The target is a DUF5958 family protein from Xanthocytophaga.

Target sequence: MLSPEELLLNKIAQNKLPLEDGIQWYDSLNEEQQKKATYHIMFYLSQSGPTPETIAQGIDEAPIKKTMTPVVIFQKNNLSLAFQKISKLPATEYRKSFIVMLSIFKASDTLRREKWCKGECSHEWHHLDDES

Starting binder: MRREELIEKLREILDEKLEFLDAKEEFLEEFAEEYDPSEETVEILRDVIDFIAENQKKESKYILSVVSSGEFTEEEIENIVRIFSENFNRYPR

Here is the predicted structure of the unmutated complex.
Amino acid sequence: MLSPEELLLNKIAQNKLPLEDGIQWYDSLNEEQQKKATYHIMFYLSQSGPTPETIAQGIDEAPIKKTMTPVVIFQKNNLSLAFQKISKLPATEYRKSFIVMLSIFKASDTLRREKWCKGECSHEWHHLDDES
Amino acid sequence: MRREELIEKLREILDEKLEFLDAKEEFLEEFAEEYDPSEETVEILRDVIDFIAENQKKESKYILSVVSSGEFTEEEIENIVRIFSENFNRYPR
Repeated sequence: MLSPEELLLNKIAQNKLPLEDGIQWYDSLNEEQQKKATYHIMFYLSQSGPTPETIAQGIDEAPIKKTMTPVVIFQKNNLSLAFQKISKLPATEYRKSFIVMLSIFKASDTLRREKWCKGECSHEWHHLDDES
Repeated sequence: MRREELIEKLREILDEKLEFLDAKEEFLEEFAEEYDPSEETVEILRDVIDFIAENQKKESKYILSVVSSGEFTEEEIENIVRIFSENFNRYPR
């Protein structure tokens, strides 16, 4: 189940809501929530594959645990360092940073969809279906 | 599915993800011009994007190296491919 934040960000990335709705939502948050929102948008930008939580579940439930452990560590280290850098931004720059990162998130998703969906985009994620 | 076909499919998924990294830096420059954050802010955001990109490159090389090593069964490789394909992005499908 997606959180309200994830649903909002997805709708903005899909051009179902304007970027301004994301900015207004950000402005409604207190400072601690604004920092978390900036962290979450960076997490979505990572495009590192499975989330740390999904990888951890796969490692515990599948014979691929030894393959995935370093991937989980790499993702956690990257996100931790990125979050540390962002947390040092001046308060007056947090809002601009969120807007820039949200814009990158939206543009990156549009580029991804265009690159993979040209021609027959109804099946862009089917490469792991029963036939793959 | 044969082992070699699964490994190639994984390579394609990982290579495709790497192709989006350069676009993010171009987008940073574009949107920094539009929203006019301070030079310090742009530097920090660039560092963040660079950290994510370097980590993703390391992850991709490591995964492909280990999976290509011959230590895993065909079923295990299929599970790895499935996990990466199903979790390529955070959007609901």

All structures and binding outcomes here are computed, not measured.

Problem: Does changing the binder's E to Q at position 16 and E to A at position 71 improve binding?

Solution: No, predicted binding is worse. Binder E16, in helix 1, lies against target W116, while loop residue E71 has no steady partner. Both substitutions remove negative charge, but the variant has no reliable pose to show which matters. The starting design remains the running best.

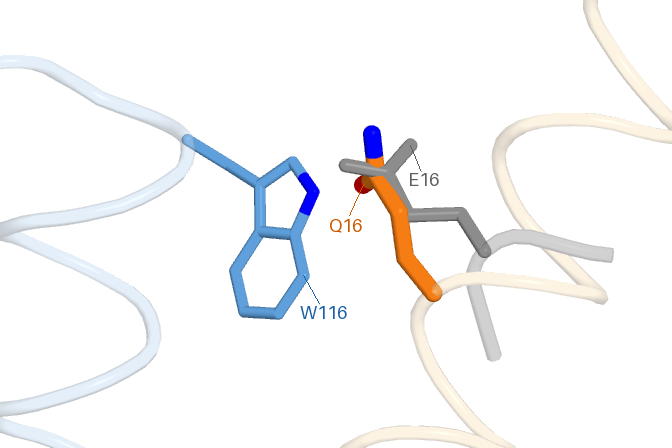
E to Q at position 16 beside target W116, with the old side chain gray, the new one orange and target residues blue. Only one of the repeated predictions is pictured each time, with dashes for its possible hydrogen bonds; the description keeps to bonds found in a majority of the models.

Problem: Say whether F to Y at position 31 with L to P at position 45 hurts or helps binding.

Solution: It hurts badly in the prediction, leaving no dependable pose. Binder F31 covers target S103, I104 and A107, and binder L45 meets target S97, V100 and M101. Proline may disrupt helix 2, though the substitutions are not separated here.

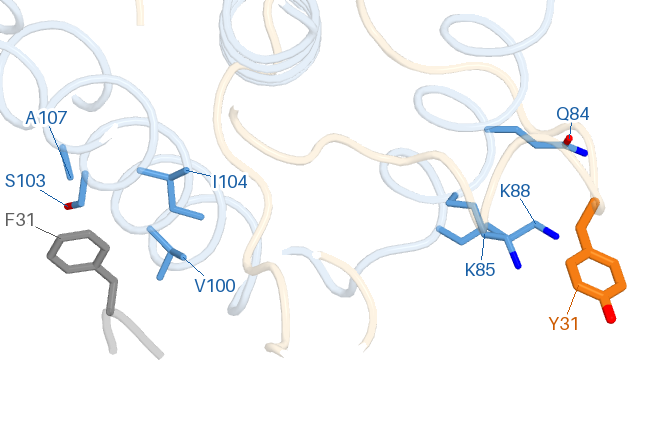
F to Y at position 31, superimposed near target V100, S103, I104 and A107.

Problem: Could N to P at position 55 and R to M at position 82 tighten the binder's hold?

Solution: No, the modelled hold is far looser and the placement uncertain. Binder N55 rests against target F74 and N78, whereas R82 in helix 3 lacks a steady contact. Proline cannot donate a backbone hydrogen bond, so it may unsettle helix 2.

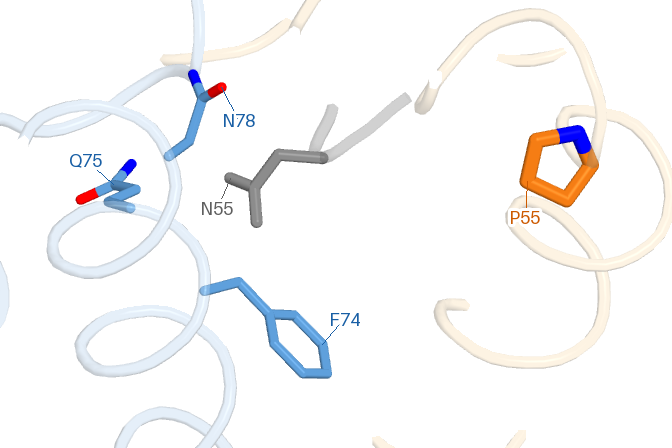
N to P at position 55, superimposed near target F74, Q75 and N78.

Problem: Does D to G at position 36 with P to N at position 92 reduce affinity?

Solution: No, it raises predicted affinity, and this variant becomes the running best. Loop position 36 keeps its backbone hydrogen bond to target K96, and neighboring binder P37 gains target V100. Near the binder's end, position 92 leaves target L2 and grazes target D109 and R113. More flexible loops may settle better, but neither substitution can be credited alone.

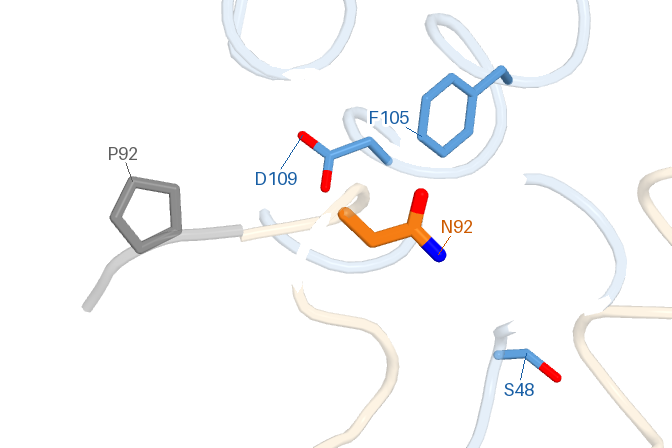
P to N at position 92, superimposed near target S48, F105 and D109.

Problem: Assess whether F to Y at position 27 with F to W at position 31 gains or loses affinity.

Solution: It is expected to lose affinity. Both helix 1 rings still reach target I104, but binder Y27 loses target S108 and binder W31 loses target A107. The larger pair probably fits this helical surface less snugly.

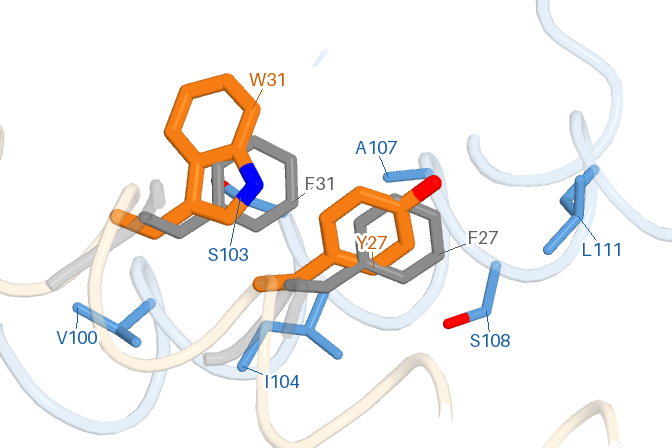
F to Y at position 27 and F to W at position 31, with target S103, I104, A107 and S108.

Problem: Determine whether binding rises after I to F at position 52 and I to P at position 83.

Solution: No, predicted binding stays flat. Binder F52 keeps target S46 and adds A82, while binder P83 keeps target P50 but loses G58. Gains and losses may cancel, and helix 3 apparently tolerates this proline. The running best stands.

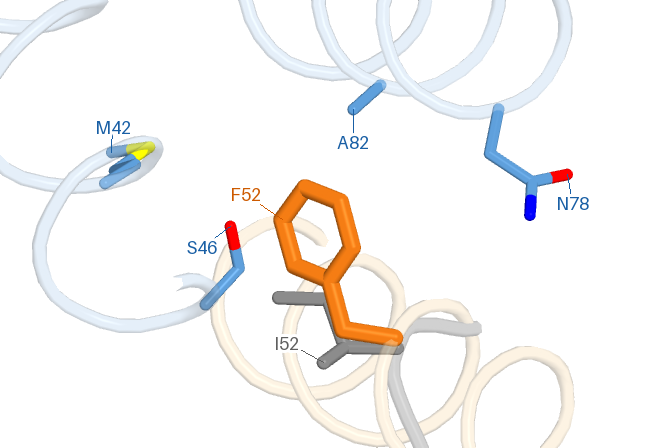
I to F at position 52, with target M42, S46, N78 and A82.

Problem: Does F to L at position 27 with I to T at position 49 make the binder bind better?

Solution: No, it is predicted to bind far worse, with no trustworthy pose. Binder F27 spans target I104, A107 and S108, and binder I49 in helix 2 touches target M101. Both replacements offer less nonpolar surface, plausibly weakening a hydrophobic patch.

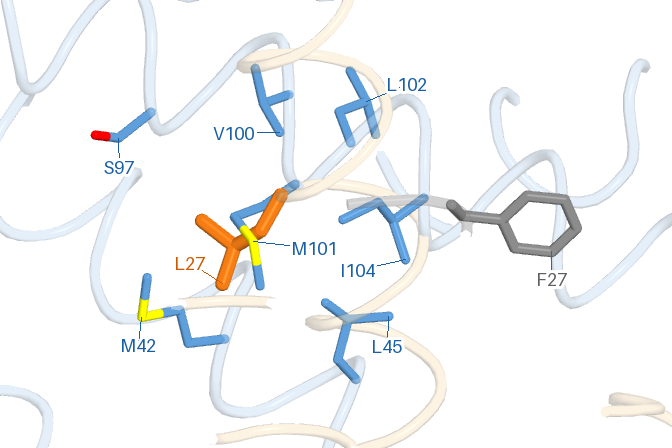
F to L at position 27, superimposed near target V100, M101 and I104.

Problem: Say whether E to D at position 16 with F to Y at position 31 hurts or helps.

Solution: Neither, by prediction, so the running best stays. Binder position 16 trades a hydrogen bond to target H123 for a salt bridge with target K115 and contact with W116. Binder Y31 keeps target S103, I104 and A107. Its tolerance here points toward the proline at position 45 as the earlier liability.

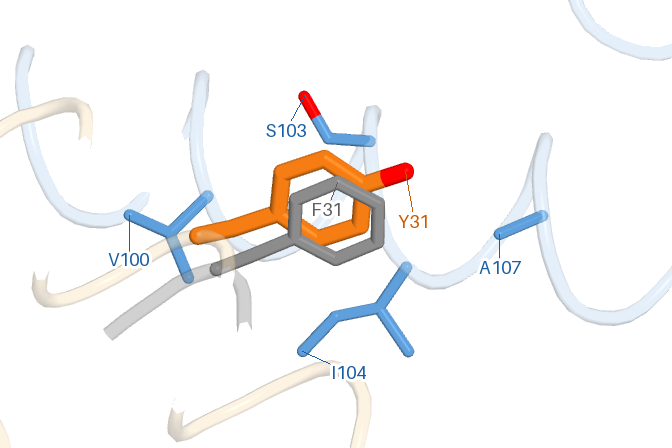
F to Y at position 31, with target V100, S103, I104 and A107.

Problem: Could F to Q at position 31 and F to W at position 88 give a tighter hold?

Solution: No, the computed hold is looser. Binder Q31 hydrogen-bonds to target S103 but gives up I104 and A107. In helix 3, position 88 moves from target R112 and H126 to W125. The polar bond may not repay the lost hydrophobic cover, though either substitution could contribute.

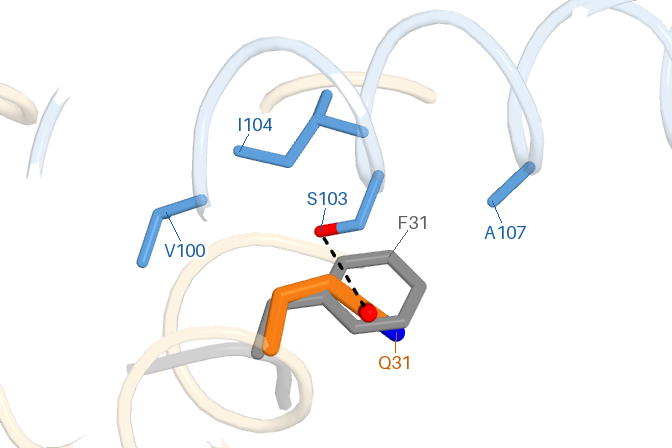
F to Q at position 31, with target S103, I104 and A107.

Problem: Does N to E at position 55 with R to H at position 90 reduce affinity?

Solution: No, predicted affinity is about unchanged, and neither is kept. Like asparagine, binder E55 can accept a hydrogen bond, and it retains the one to target N78. Binder position 90 skims target L2 and Q14 before, and only Q14 after, so little seems at stake there.

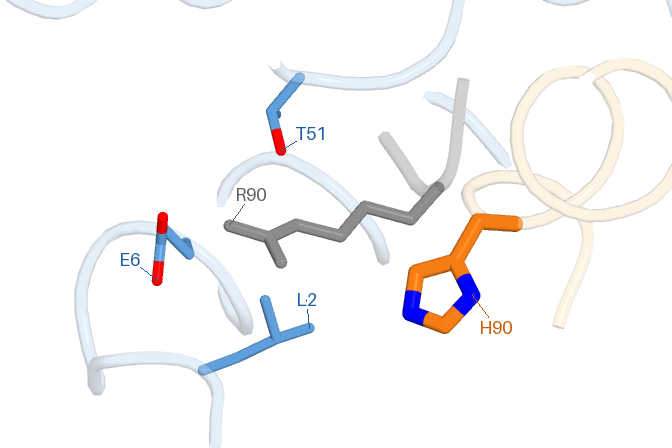
R to H at position 90, with target L2, E6 and T51.

Problem: Assess whether I to L at position 13 with G to W at position 36 gains or loses affinity.

Solution: Likely neither; modelled affinity holds, as does the running best. Binder position 13, in helix 1, exchanges a backbone hydrogen bond to target H123 for contact with W125. Binder W36 still bonds to target K96 through its backbone, which may explain why such different side chains are accepted.

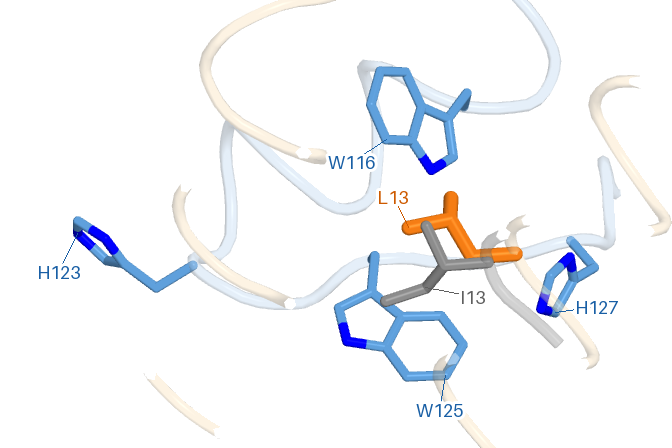
I to L at position 13, with target W116, H123, W125 and H127.

Problem: Determine whether binding rises after E to D at position 59 and E to Q at position 71.

Solution: No, computed binding stays level, and both are dropped. Binder E59 in helix 2 touches target V71 and F74 and hydrogen-bonds to Q75; the shorter D59 only brushes that stretch. Binder position 71 loses faint contacts with target K65 and T67. These interactions appear dispensable.

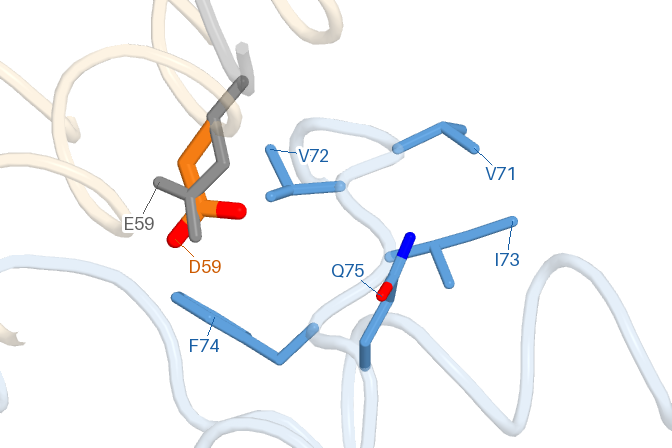
E to D at position 59, with target V71, F74 and Q75.

Problem: Does K to R at position 24 with F to K at position 51 improve binding?

Solution: No, predicted binding is much worse, and no convincing pose emerges. Binder K24 lies against target L45, I104 and S108 and hydrogen-bonds to that leucine's backbone. Binder F51 rests on target L81 and K85. Arginine may crowd the first site, or lysine may be repelled by target K85.

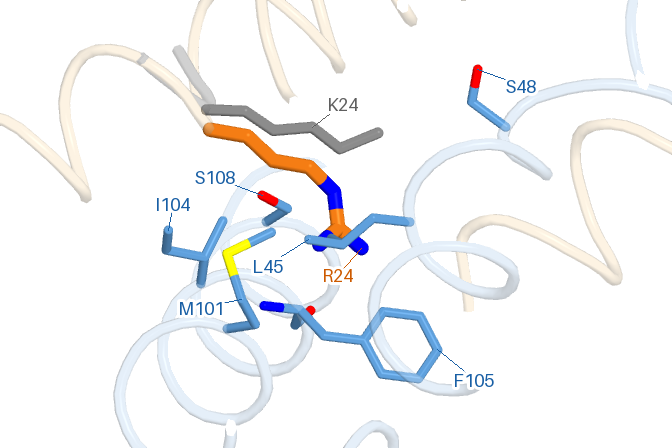
K to R at position 24, superimposed near target L45, I104, F105 and S108.

Problem: Say whether I to T at position 52 with F to H at position 84 hurts or helps.

Solution: It helps in the prediction, giving a new running best. Binder T52 stays against target S46, and binder H84 against target P50. The pose shifts, bringing binder I83 to target T54 and breaking binder Q56's hydrogen bond to the target S46 backbone. More polar side chains may suit these sites, but the contacts do not clearly explain the gain.

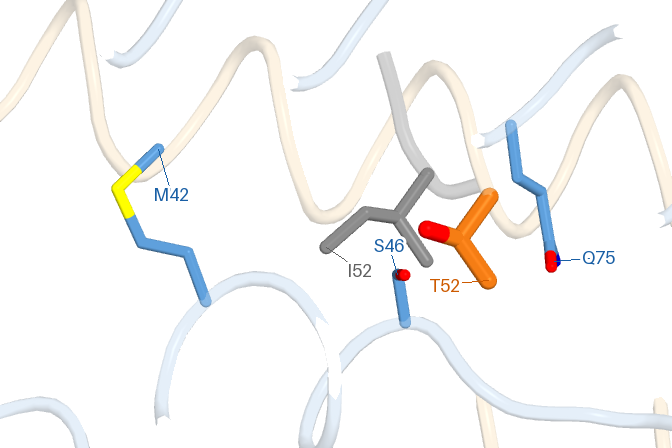
I to T at position 52, with target M42, S46 and Q75.

Problem: Could E to K at position 86 and Y to V at position 91 tighten the hold?

Solution: No, the predicted hold is similar, so neither is adopted. As the pose shifts, binder V91 in helix 3 nestles against target E6, N10, Y44 and F105, where tyrosine made only glancing contacts. Binder K86, previously without a partner as glutamate, grazes target W125 and L128. Closer contact need not bring a gain.

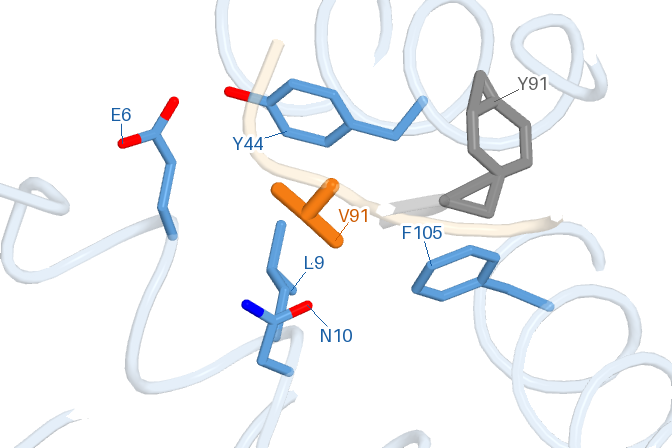
Y to V at position 91, superimposed near target E6, N10, Y44 and F105.

Problem: Does F to Y at position 51 with I to Q at position 83 reduce affinity?

Solution: No, expected affinity stays as it is, and so does the running best. Binder Y51 keeps a ring against target N78, a gentler change than lysine. Binder position 83 moves from target P50 and T54 to I64 in a shifted pose, suggesting that helix 3 can sit in several ways.

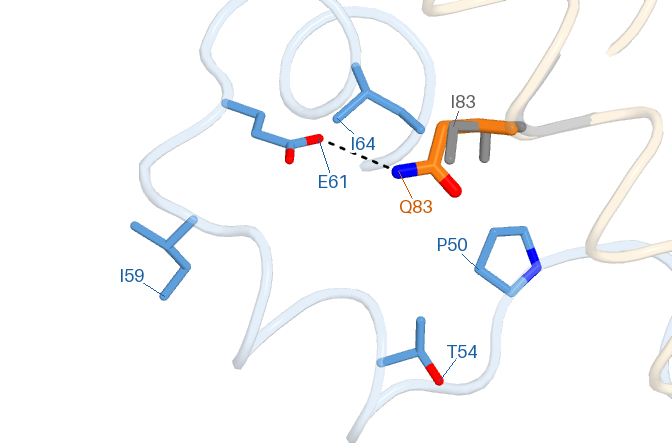
I to Q at position 83, with target P50, T54 and I64.

Problem: Assess whether P to L at position 37 with N to E at position 89 gains or loses affinity.

Solution: It is predicted to gain, and both are carried forward. Binder L37 keeps the loop's contacts with target K96 and V100. Binder position 89, formerly without a steady partner, now lightly touches target R112 and W116. Leucine may relax the loop and glutamate may be attracted to the arginine, but their effects are not separated.

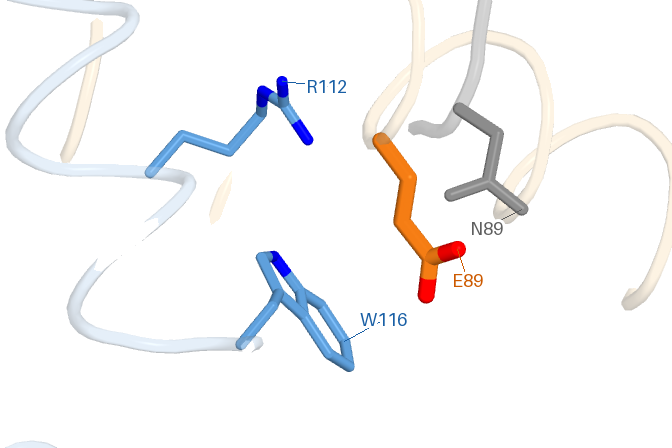
N to E at position 89, with target R112 and W116.

This variant is the overall best, with a confidently modelled interface and far better predicted binding than the start: MRREELIEKLREILDEKLEFLDAKEEFLEEFAEEYGLSEETVEILRDVIDFTAENQKKESKYILSVVSSGEFTEEEIENIVRIHSENFERYNR

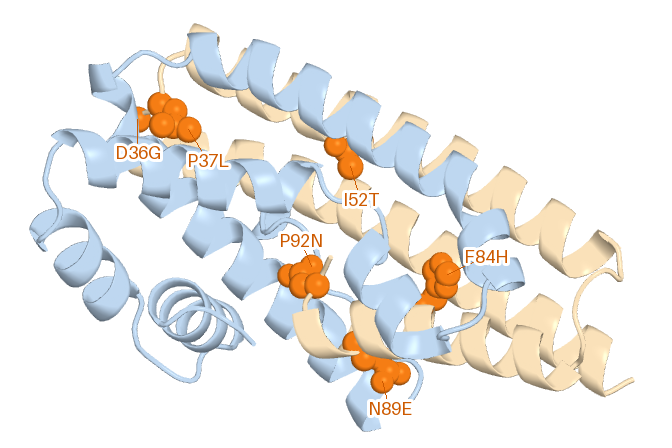
The final complex, with the target pale blue, the binder pale orange and the side chains that differ from the start as orange spheres.

The predictions favor a hydrophobic face against target V100, M101, I104 and A107. The binder supplies it with F27, L28, F31 and L45, and tyrosine is also tolerated at position 31. A ring at binder position 51 suits target N78 through K85. In the final model, binder E16 and E19 pair with target K115, binder D47 pairs with target K85, and binder T52 and N55 hydrogen-bond to target N78 and S48, respectively. The binder's loop at positions 36 to 38 holds target K96 and E93 through backbone hydrogen bonds.

The favored substitutions come in pairs: G36 with N92, T52 with H84, and L37 with E89. With the caution that every variant changes two positions, the predictions argue against proline at binder positions 45 and 55, less hydrophobic side chains at 27 and 49, glutamine or tryptophan at 31, loss of the acid at 16, and arginine at 24 combined with lysine at 51.